# Varying a nanobody against a DksA/TraR zinc finger protein

The binder covers a largely helical surface on a zinc finger DksA/TraR C4-type domain-containing protein from Actinomycetes. Acidic and amide side chains line a helix near the target's N-terminus, while other helices and a loop add hydrophobic patches bordered by charged residues.

Target sequence: MNNQVIGADNAGLRPEDLAGLRENLHEQRLFRKDQLQQIAAPSQTRAQRMRGRQAASQMEVHVKLAASARMVLSDVEAALQRMDQGRYGRCHLCAQPIALARLKIVPQARYCGRCHHVREAGR

Starting nanobody (VHH), 116 residues: QLQLVESGGGLVQAGGSLRLSCTASGSIYNAGWFRQGPGKEREFVAYISFLATITYYADSVKGRFTISRDNAKNTLYLQMNSLKSEDTAVYYCAAQPLYSFESEVWGKGTRVTVSS

Predicted structure:
Amino acid sequence: MNNQVIGADNAGLRPEDLAGLRENLHEQRLFRKDQLQQIAAPSQTRAQRMRGRQAASQMEVHVKLAASARMVLSDVEAALQRMDQGRYGRCHLCAQPIALARLKIVPQARYCGRCHHVREAGR
Amino acid sequence: QLQLVESGGGLVQAGGSLRLSCTASGSIYNAGWFRQGPGKEREFVAYISFLATITYYADSVKGRFTISRDNAKNTLYLQMNSLKSEDTAVYYCAAQPLYSFESEVWGKGTRVTVSS
Repeated sequence: MNNQVIGADNAGLRPEDLAGLRENLHEQRLFRKDQLQQIAAPSQTRAQRMRGRQAASQMEVHVKLAASARMVLSDVEAALQRMDQGRYGRCHLCAQPIALARLKIVPQARYCGRCHHVREAGR
Repeated sequence: QLQLVESGGGLVQAGGSLRLSCTASGSIYNAGWFRQGPGKEREFVAYISFLATITYYADSVKGRFTISRDNAKNTLYLQMNSLKSEDTAVYYCAAQPLYSFESEVWGKGTRVTVSS
């Protein structure tokens, strides 16, 4: 069977760069899971402190923080999966390699800087 | 929405030291320093993960530059020792916002000039 995976070279990234990026993604995965658990933890002390009008405003902030953390976590897990499959490091819109500089800061990125800016401007 | 402001640049003689700071208007996750010399493309300098357990340095600065961070102050640092004229550049910080899945954010830069 000739089922060679196209792009199984993770955009030609060097093994040492991939190892560092994978380690960073694992660190962020654990951090985001902990972040979500802390936001979701019930507390009688929290309920007592959140009485009155400020309670609704603070709850809305926590919901937005949890939603953001879930989205980052989903992107991080998808990026790890792409690495395992050899598909990491290419823009999902233009298929060009994502700059290593961008990946070092946002290893979960799905788009190169150019395509990301175009998506932001088109909103 | 997240803003990054670099500071600490200036004129320094070769062999000297400078410490750059990057203050964020909110919490940041991954962060790094980049630089652009005259007539050159922007290049990577140093990177640090949120827990500071993972750092990387460009070969040209290893052993001379140290990246660090203070998460309580939303601040990133670059200690630059044994400076050389080739380190002359505008230095930029870049970071991923902690509470947003948005892309990286860049500061406007701080100029470092190393004189002979």

All structures and binding outcomes here are computed predictions, with no experiment behind them. Numbering is sequential along each chain, rather than by an antibody scheme. Each mutant is made from, and compared with, the best design so far, called the incumbent.

## 1. L51→S

Under L51→S, the interface with the target is predicted to become stronger. The binder's leucine rests against target E27, whereas serine forms a hydrogen bond with it. Elsewhere, the backbone of binder E102 gains a hydrogen bond to target H116. A hydroxyl is a reasonable neighbour for a carboxylate, but these contacts do not establish that either bond causes the gain. This mutant becomes the incumbent.

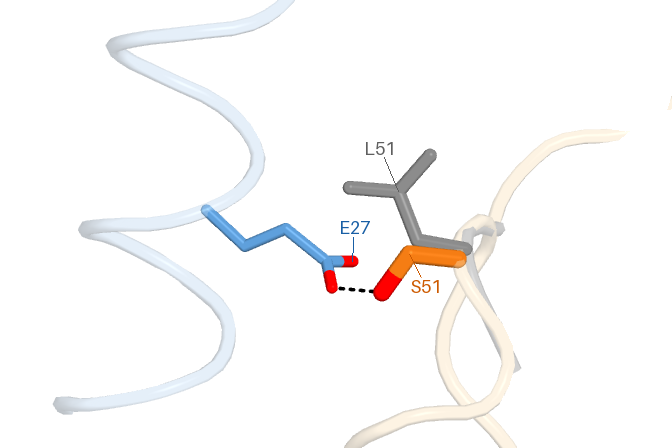
L51→S beside target E27, with the old side chain in gray, the new one in orange and the target's residues in blue. Dashes in these pictures mark polar contacts in a single prediction; the text goes by what most predictions agree on, which may be fewer bonds.

## 2. F101→S

The predicted effect of F101→S on affinity is beneficial. Phenylalanine lies against target M71 and V72. Serine keeps the V72 contact, touches target Q108 and hydrogen-bonds to target D75, suggesting that a small polar group suits this edge of the hydrophobic patch.

Its neighbours change partners too: binder S103 gains contacts with target R102 and H116, while binder E102 loses its salt bridge to target R110. The mutation is carried forward.

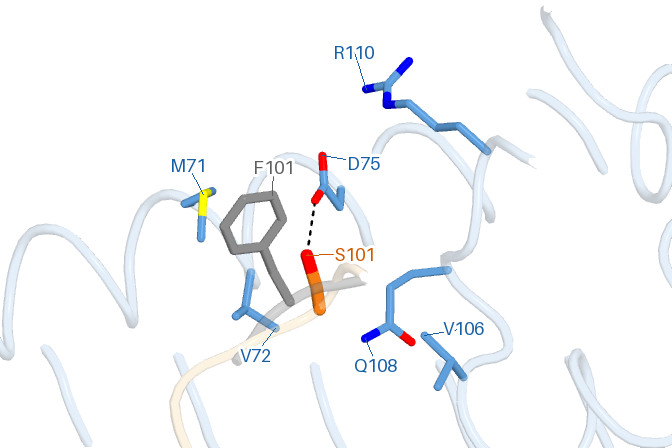
F101→S among target M71, V72, D75 and Q108.

## 3. S49→R

Following S49→R, the modelled complex is far less stable. Arginine replaces serine's hydrogen bond to target E27 with salt bridges to target E23 and E27, which looks attractive in isolation. However, binder N30 loses its hold on target I105, and binder S51 loses its bond to target E27. Accommodating the long side chain probably disturbs the surrounding interface. The incumbent stays.

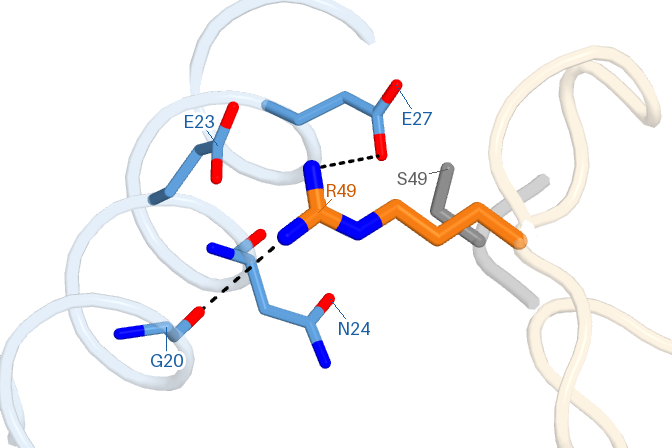
S49→R with target G20, E23, N24 and E27.

## 4. S49→N

Binding is computed for S49→N, which neither helps nor hurts appreciably. Asparagine hydrogen-bonds to target E27 as serine does, although binder T53 and I54 lose their contacts with that glutamate. A compact, neutral replacement appears to fit without adding anything, so S49 is retained.

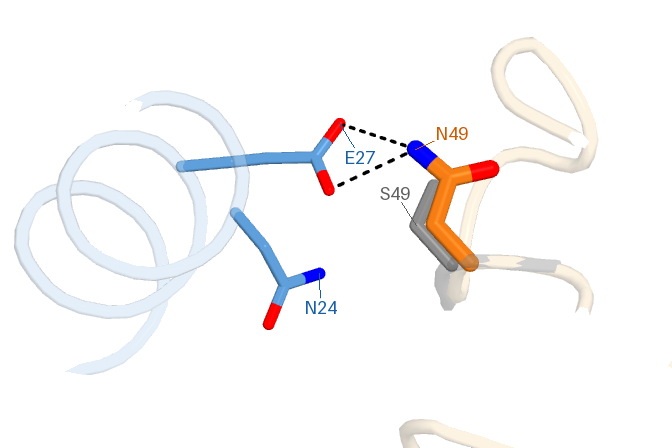
S49→N beside target N24 and E27.

## 5. S101→P

Our model estimates that S101→P diminishes binding. Proline touches target M71 and makes a backbone hydrogen bond to target Q108, but gives up serine's contact with target V72 and its bond to target D75. Binder S103 also loses its contacts with target R102 and H116. The missing hydroxyl and the ring's restriction of the loop may both contribute. The incumbent keeps S101.

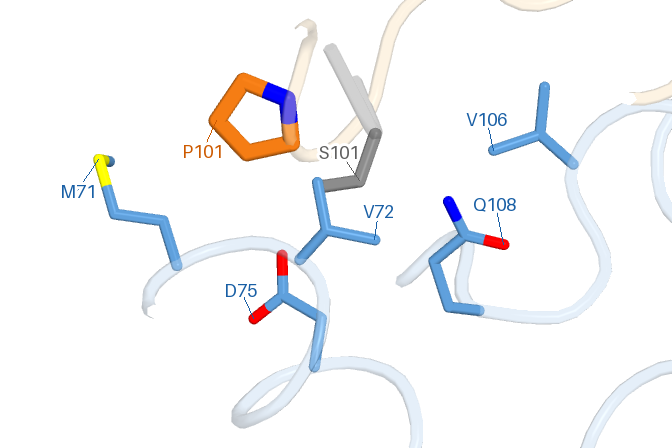
S101→P among target M71, V72, D75 and Q108.

## 6. Q96→R

Under Q96→R, the interface is expected to become weaker. Both side chains hydrogen-bond to target Q28 and lie against target V106, but arginine brings a positive charge close to target R32. Binder Y29 also loses its bond to the backbone of target Q28. Repulsion plausibly outweighs the contacts gained elsewhere, and the mutation is set aside.

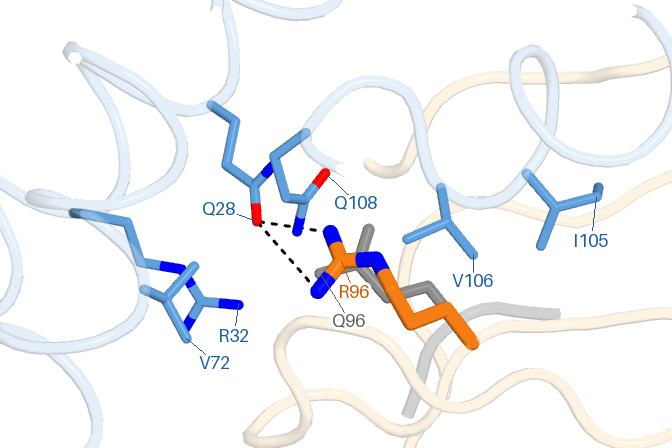
Q96→R with target Q28, R32 and V106.

## 7. S101→K

The expected effect of S101→K on affinity is detrimental. Lysine turns the hydrogen bond with target D75 into a salt bridge and trades contact with target V72 for M71. It also approaches the positive target R110, which may cancel the benefit. A new charge has to be judged against all its neighbours. The incumbent is unchanged.

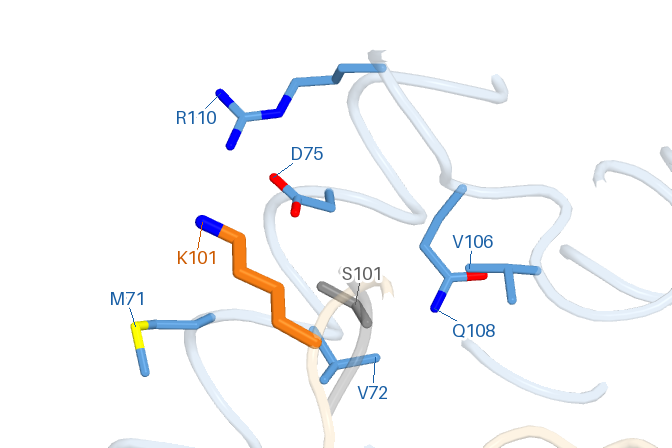
S101→K among target M71, V72, D75, Q108 and R110.

## 8. I54→N

Following I54→N, the complex is predicted to be about equally stable. Isoleucine lies across target E23, N24 and E27, while asparagine only grazes E23 and E27. Losing this packing costs little, which suggests that binder position 54 bears little of the load. I54 remains.

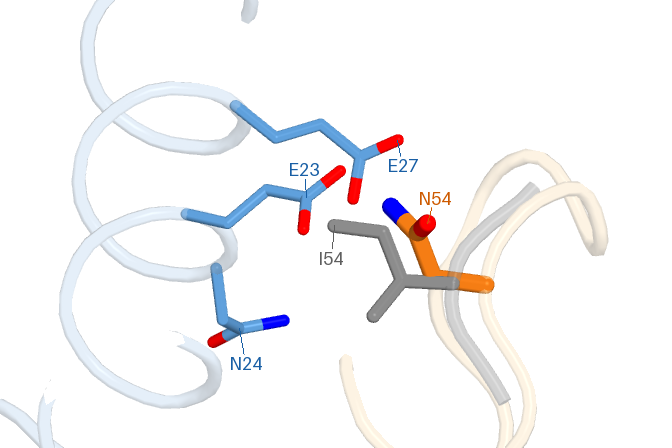
I54→N beside target E23, N24 and E27.

## 9. E104→M

Binding is modelled for E104→M, and the mutation helps. Methionine keeps glutamate's packing against target R102 and I105 but cannot form its salt bridge to R102. Binder E102 now pairs with that arginine and touches target A109, and the backbone of binder S101 bonds to target Q108.

A nonpolar side chain may better suit isoleucine and the aliphatic stem of arginine, especially when a neighbour supplies the countercharge. This mutant becomes the incumbent, carrying S51, S101 and M104.

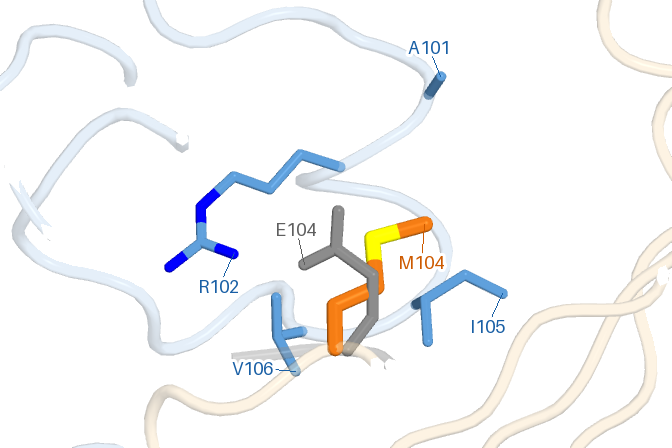
E104→M with target A101, R102, I105 and V106.

## 10. Q96→R

Our model estimates that Q96→R, now made alongside M104, greatly diminishes binding. In this incumbent, glutamine hydrogen-bonds to both Q28 and Q108 of the target. Arginine exchanges the Q108 bond for one to the backbone of target I105 and again sits near target R32, while binder Y29 again loses its bond to target Q28. The recurrence supports the inference that a long, positive side chain is a poor match here. Q96 stays.

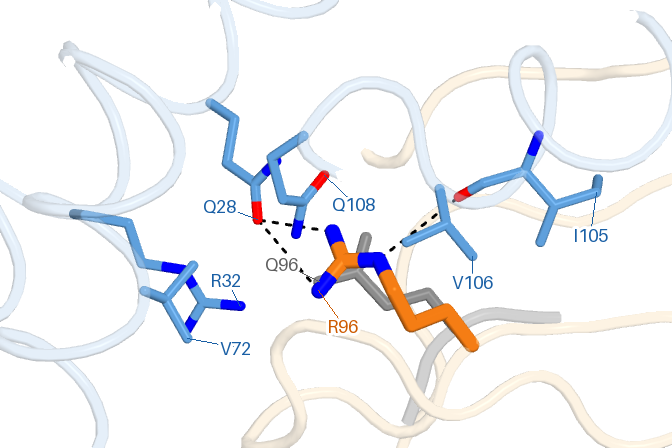
Q96→R among target Q28, R32, I105, V106 and Q108.

## 11. S51→F

Under S51→F, the predicted interface becomes neither clearly stronger nor weaker. Serine's hydrogen bond to target E27 gives way to ring packing against target E27 and F31. Binder Y29 and the backbone of binder F50 pick up bonds to the glutamate, possibly compensating. The incumbent stands.

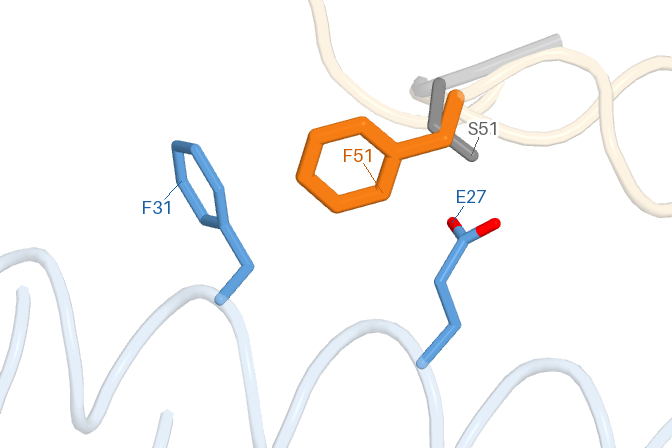
S51→F beside target E27 and F31.

## 12. S51→R

From S51→R, essentially no effect on affinity is expected. Arginine loses the hydrogen bond to target E27 and only brushes target E27, F31 and D34. That bond therefore seems dispensable, and nearby acids do not guarantee arginine a salt bridge. S51 is kept.

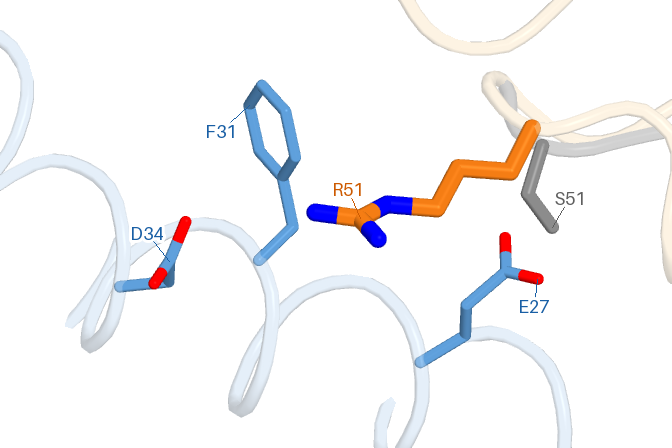
S51→R with target E27, F31 and D34.

## 13. S51→T

Following S51→T, the computed complex is about as stable as before. Threonine preserves the hydrogen bond to target E27 and adds packing against it, and binder Y29 also bonds to that residue. The incumbent stays. Since serine, threonine, phenylalanine and arginine fare alike, the contacts leave the earlier disadvantage of leucine unexplained.

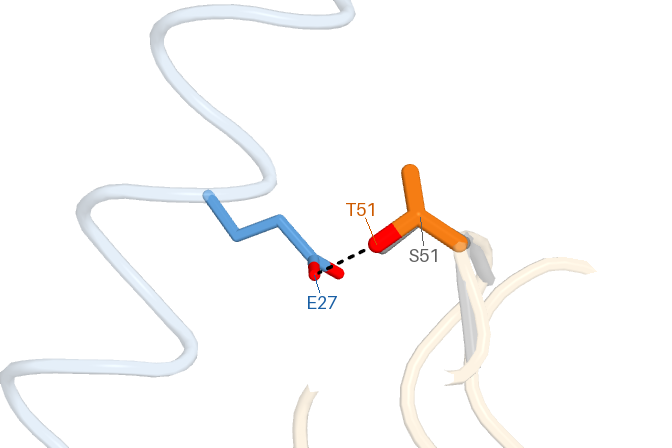
S51→T beside target E27.

## 14. M104→L

Binding is computed for M104→L, which makes little difference either way. Leucine covers target R102 and I105 as methionine does and also reaches target V106, while binder E102 gains a bond to the backbone of target Y111. Either nonpolar side chain appears adequate for this patch. M104 is retained.

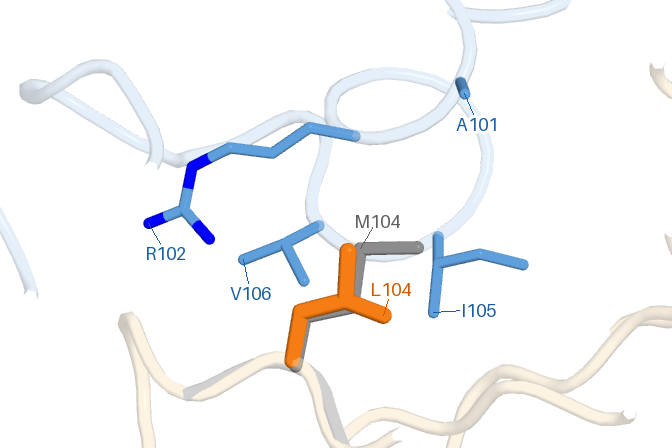
M104→L among target A101, R102, I105 and V106.

## 15. S49→P

Our model estimates that S49→P leaves binding about the same. Proline rests against target E27 instead of hydrogen-bonding to it, and binder Y56 gains a bond to target E23. Taken with the asparagine and arginine mutants, this suggests that being compact and neutral matters more here than bonding. The incumbent is unchanged.

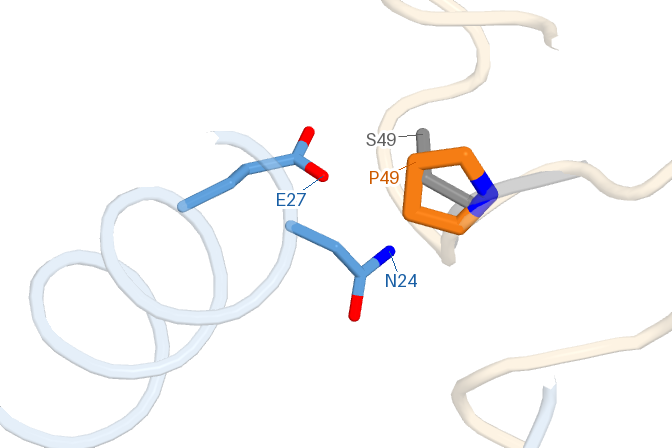
S49→P beside target N24 and E27.

## 16. Y29→R

Under Y29→R, the interface is predicted to become weaker. Tyrosine lies against target Q28 and F31 and hydrogen-bonds to the Q28 backbone. Arginine keeps only the F31 contact and places its charge near target R32. Lost contacts and repulsion are both plausible causes, and the mutation is not kept.

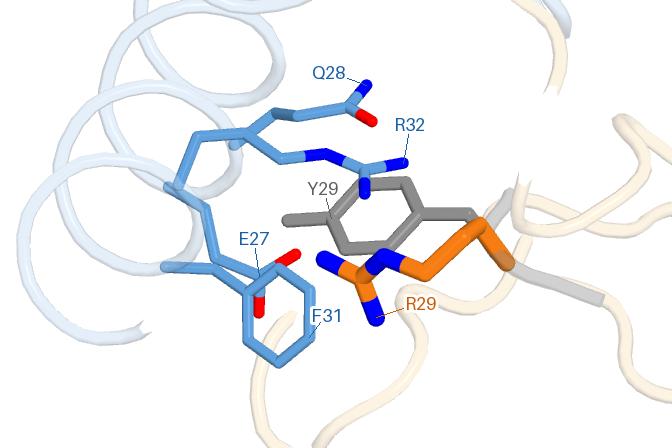
Y29→R with target E27, Q28, F31 and R32.

## What this target wants from a binder

The best design in the series carries L51→S, F101→S and E104→M. It is predicted to bind far better than the start, and its interface is modelled with confidence.

Final sequence: QLQLVESGGGLVQAGGSLRLSCTASGSIYNAGWFRQGPGKEREFVAYISFSATITYYADSVKGRFTISRDNAKNTLYLQMNSLKSEDTAVYYCAAQPLYSSESMVWGKGTRVTVSS

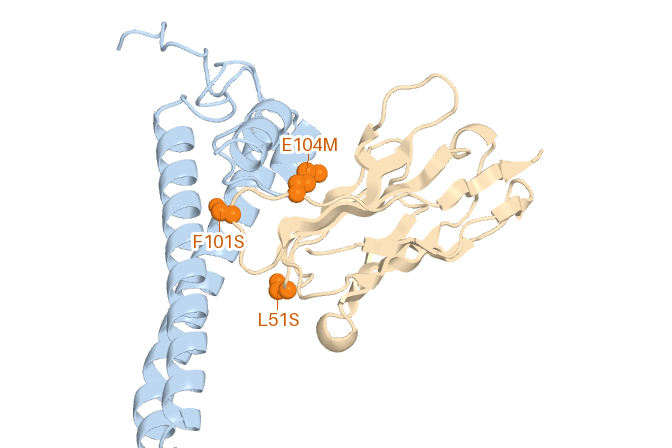
The whole final complex, with the target in pale blue, the binder in pale orange and the side chains that differ from the start as orange spheres.

The predictions favor a small polar residue at binder position 101, where serine bonds to target D75 and outperforms phenylalanine, proline and lysine. At binder position 104 they favor methionine or leucine against target R102 and I105, with binder E102 supplying the salt bridge. They also favor keeping binder Y29 and Q96 around target Q28, although arginine is the only alternative tried at either.

In the final model, binder F50 and L98 cover target F31, binder N30 and F34 hold target I105, and binder Y99 lies against target Q35, L65 and S68. These positions are never varied, so their importance is inferred from contacts alone.

The binder positions facing target E27 are more permissive. Position 49 accepts compact, neutral residues, position 54 accepts isoleucine or asparagine, and at position 51 only leucine fares worse than serine.

Above all, the predictions favor avoiding long, positive side chains near target R32 and R110, and arginine at binder position 49. A new salt bridge can accompany weaker predicted binding when it comes with a nearby like charge or the loss of neighbouring contacts.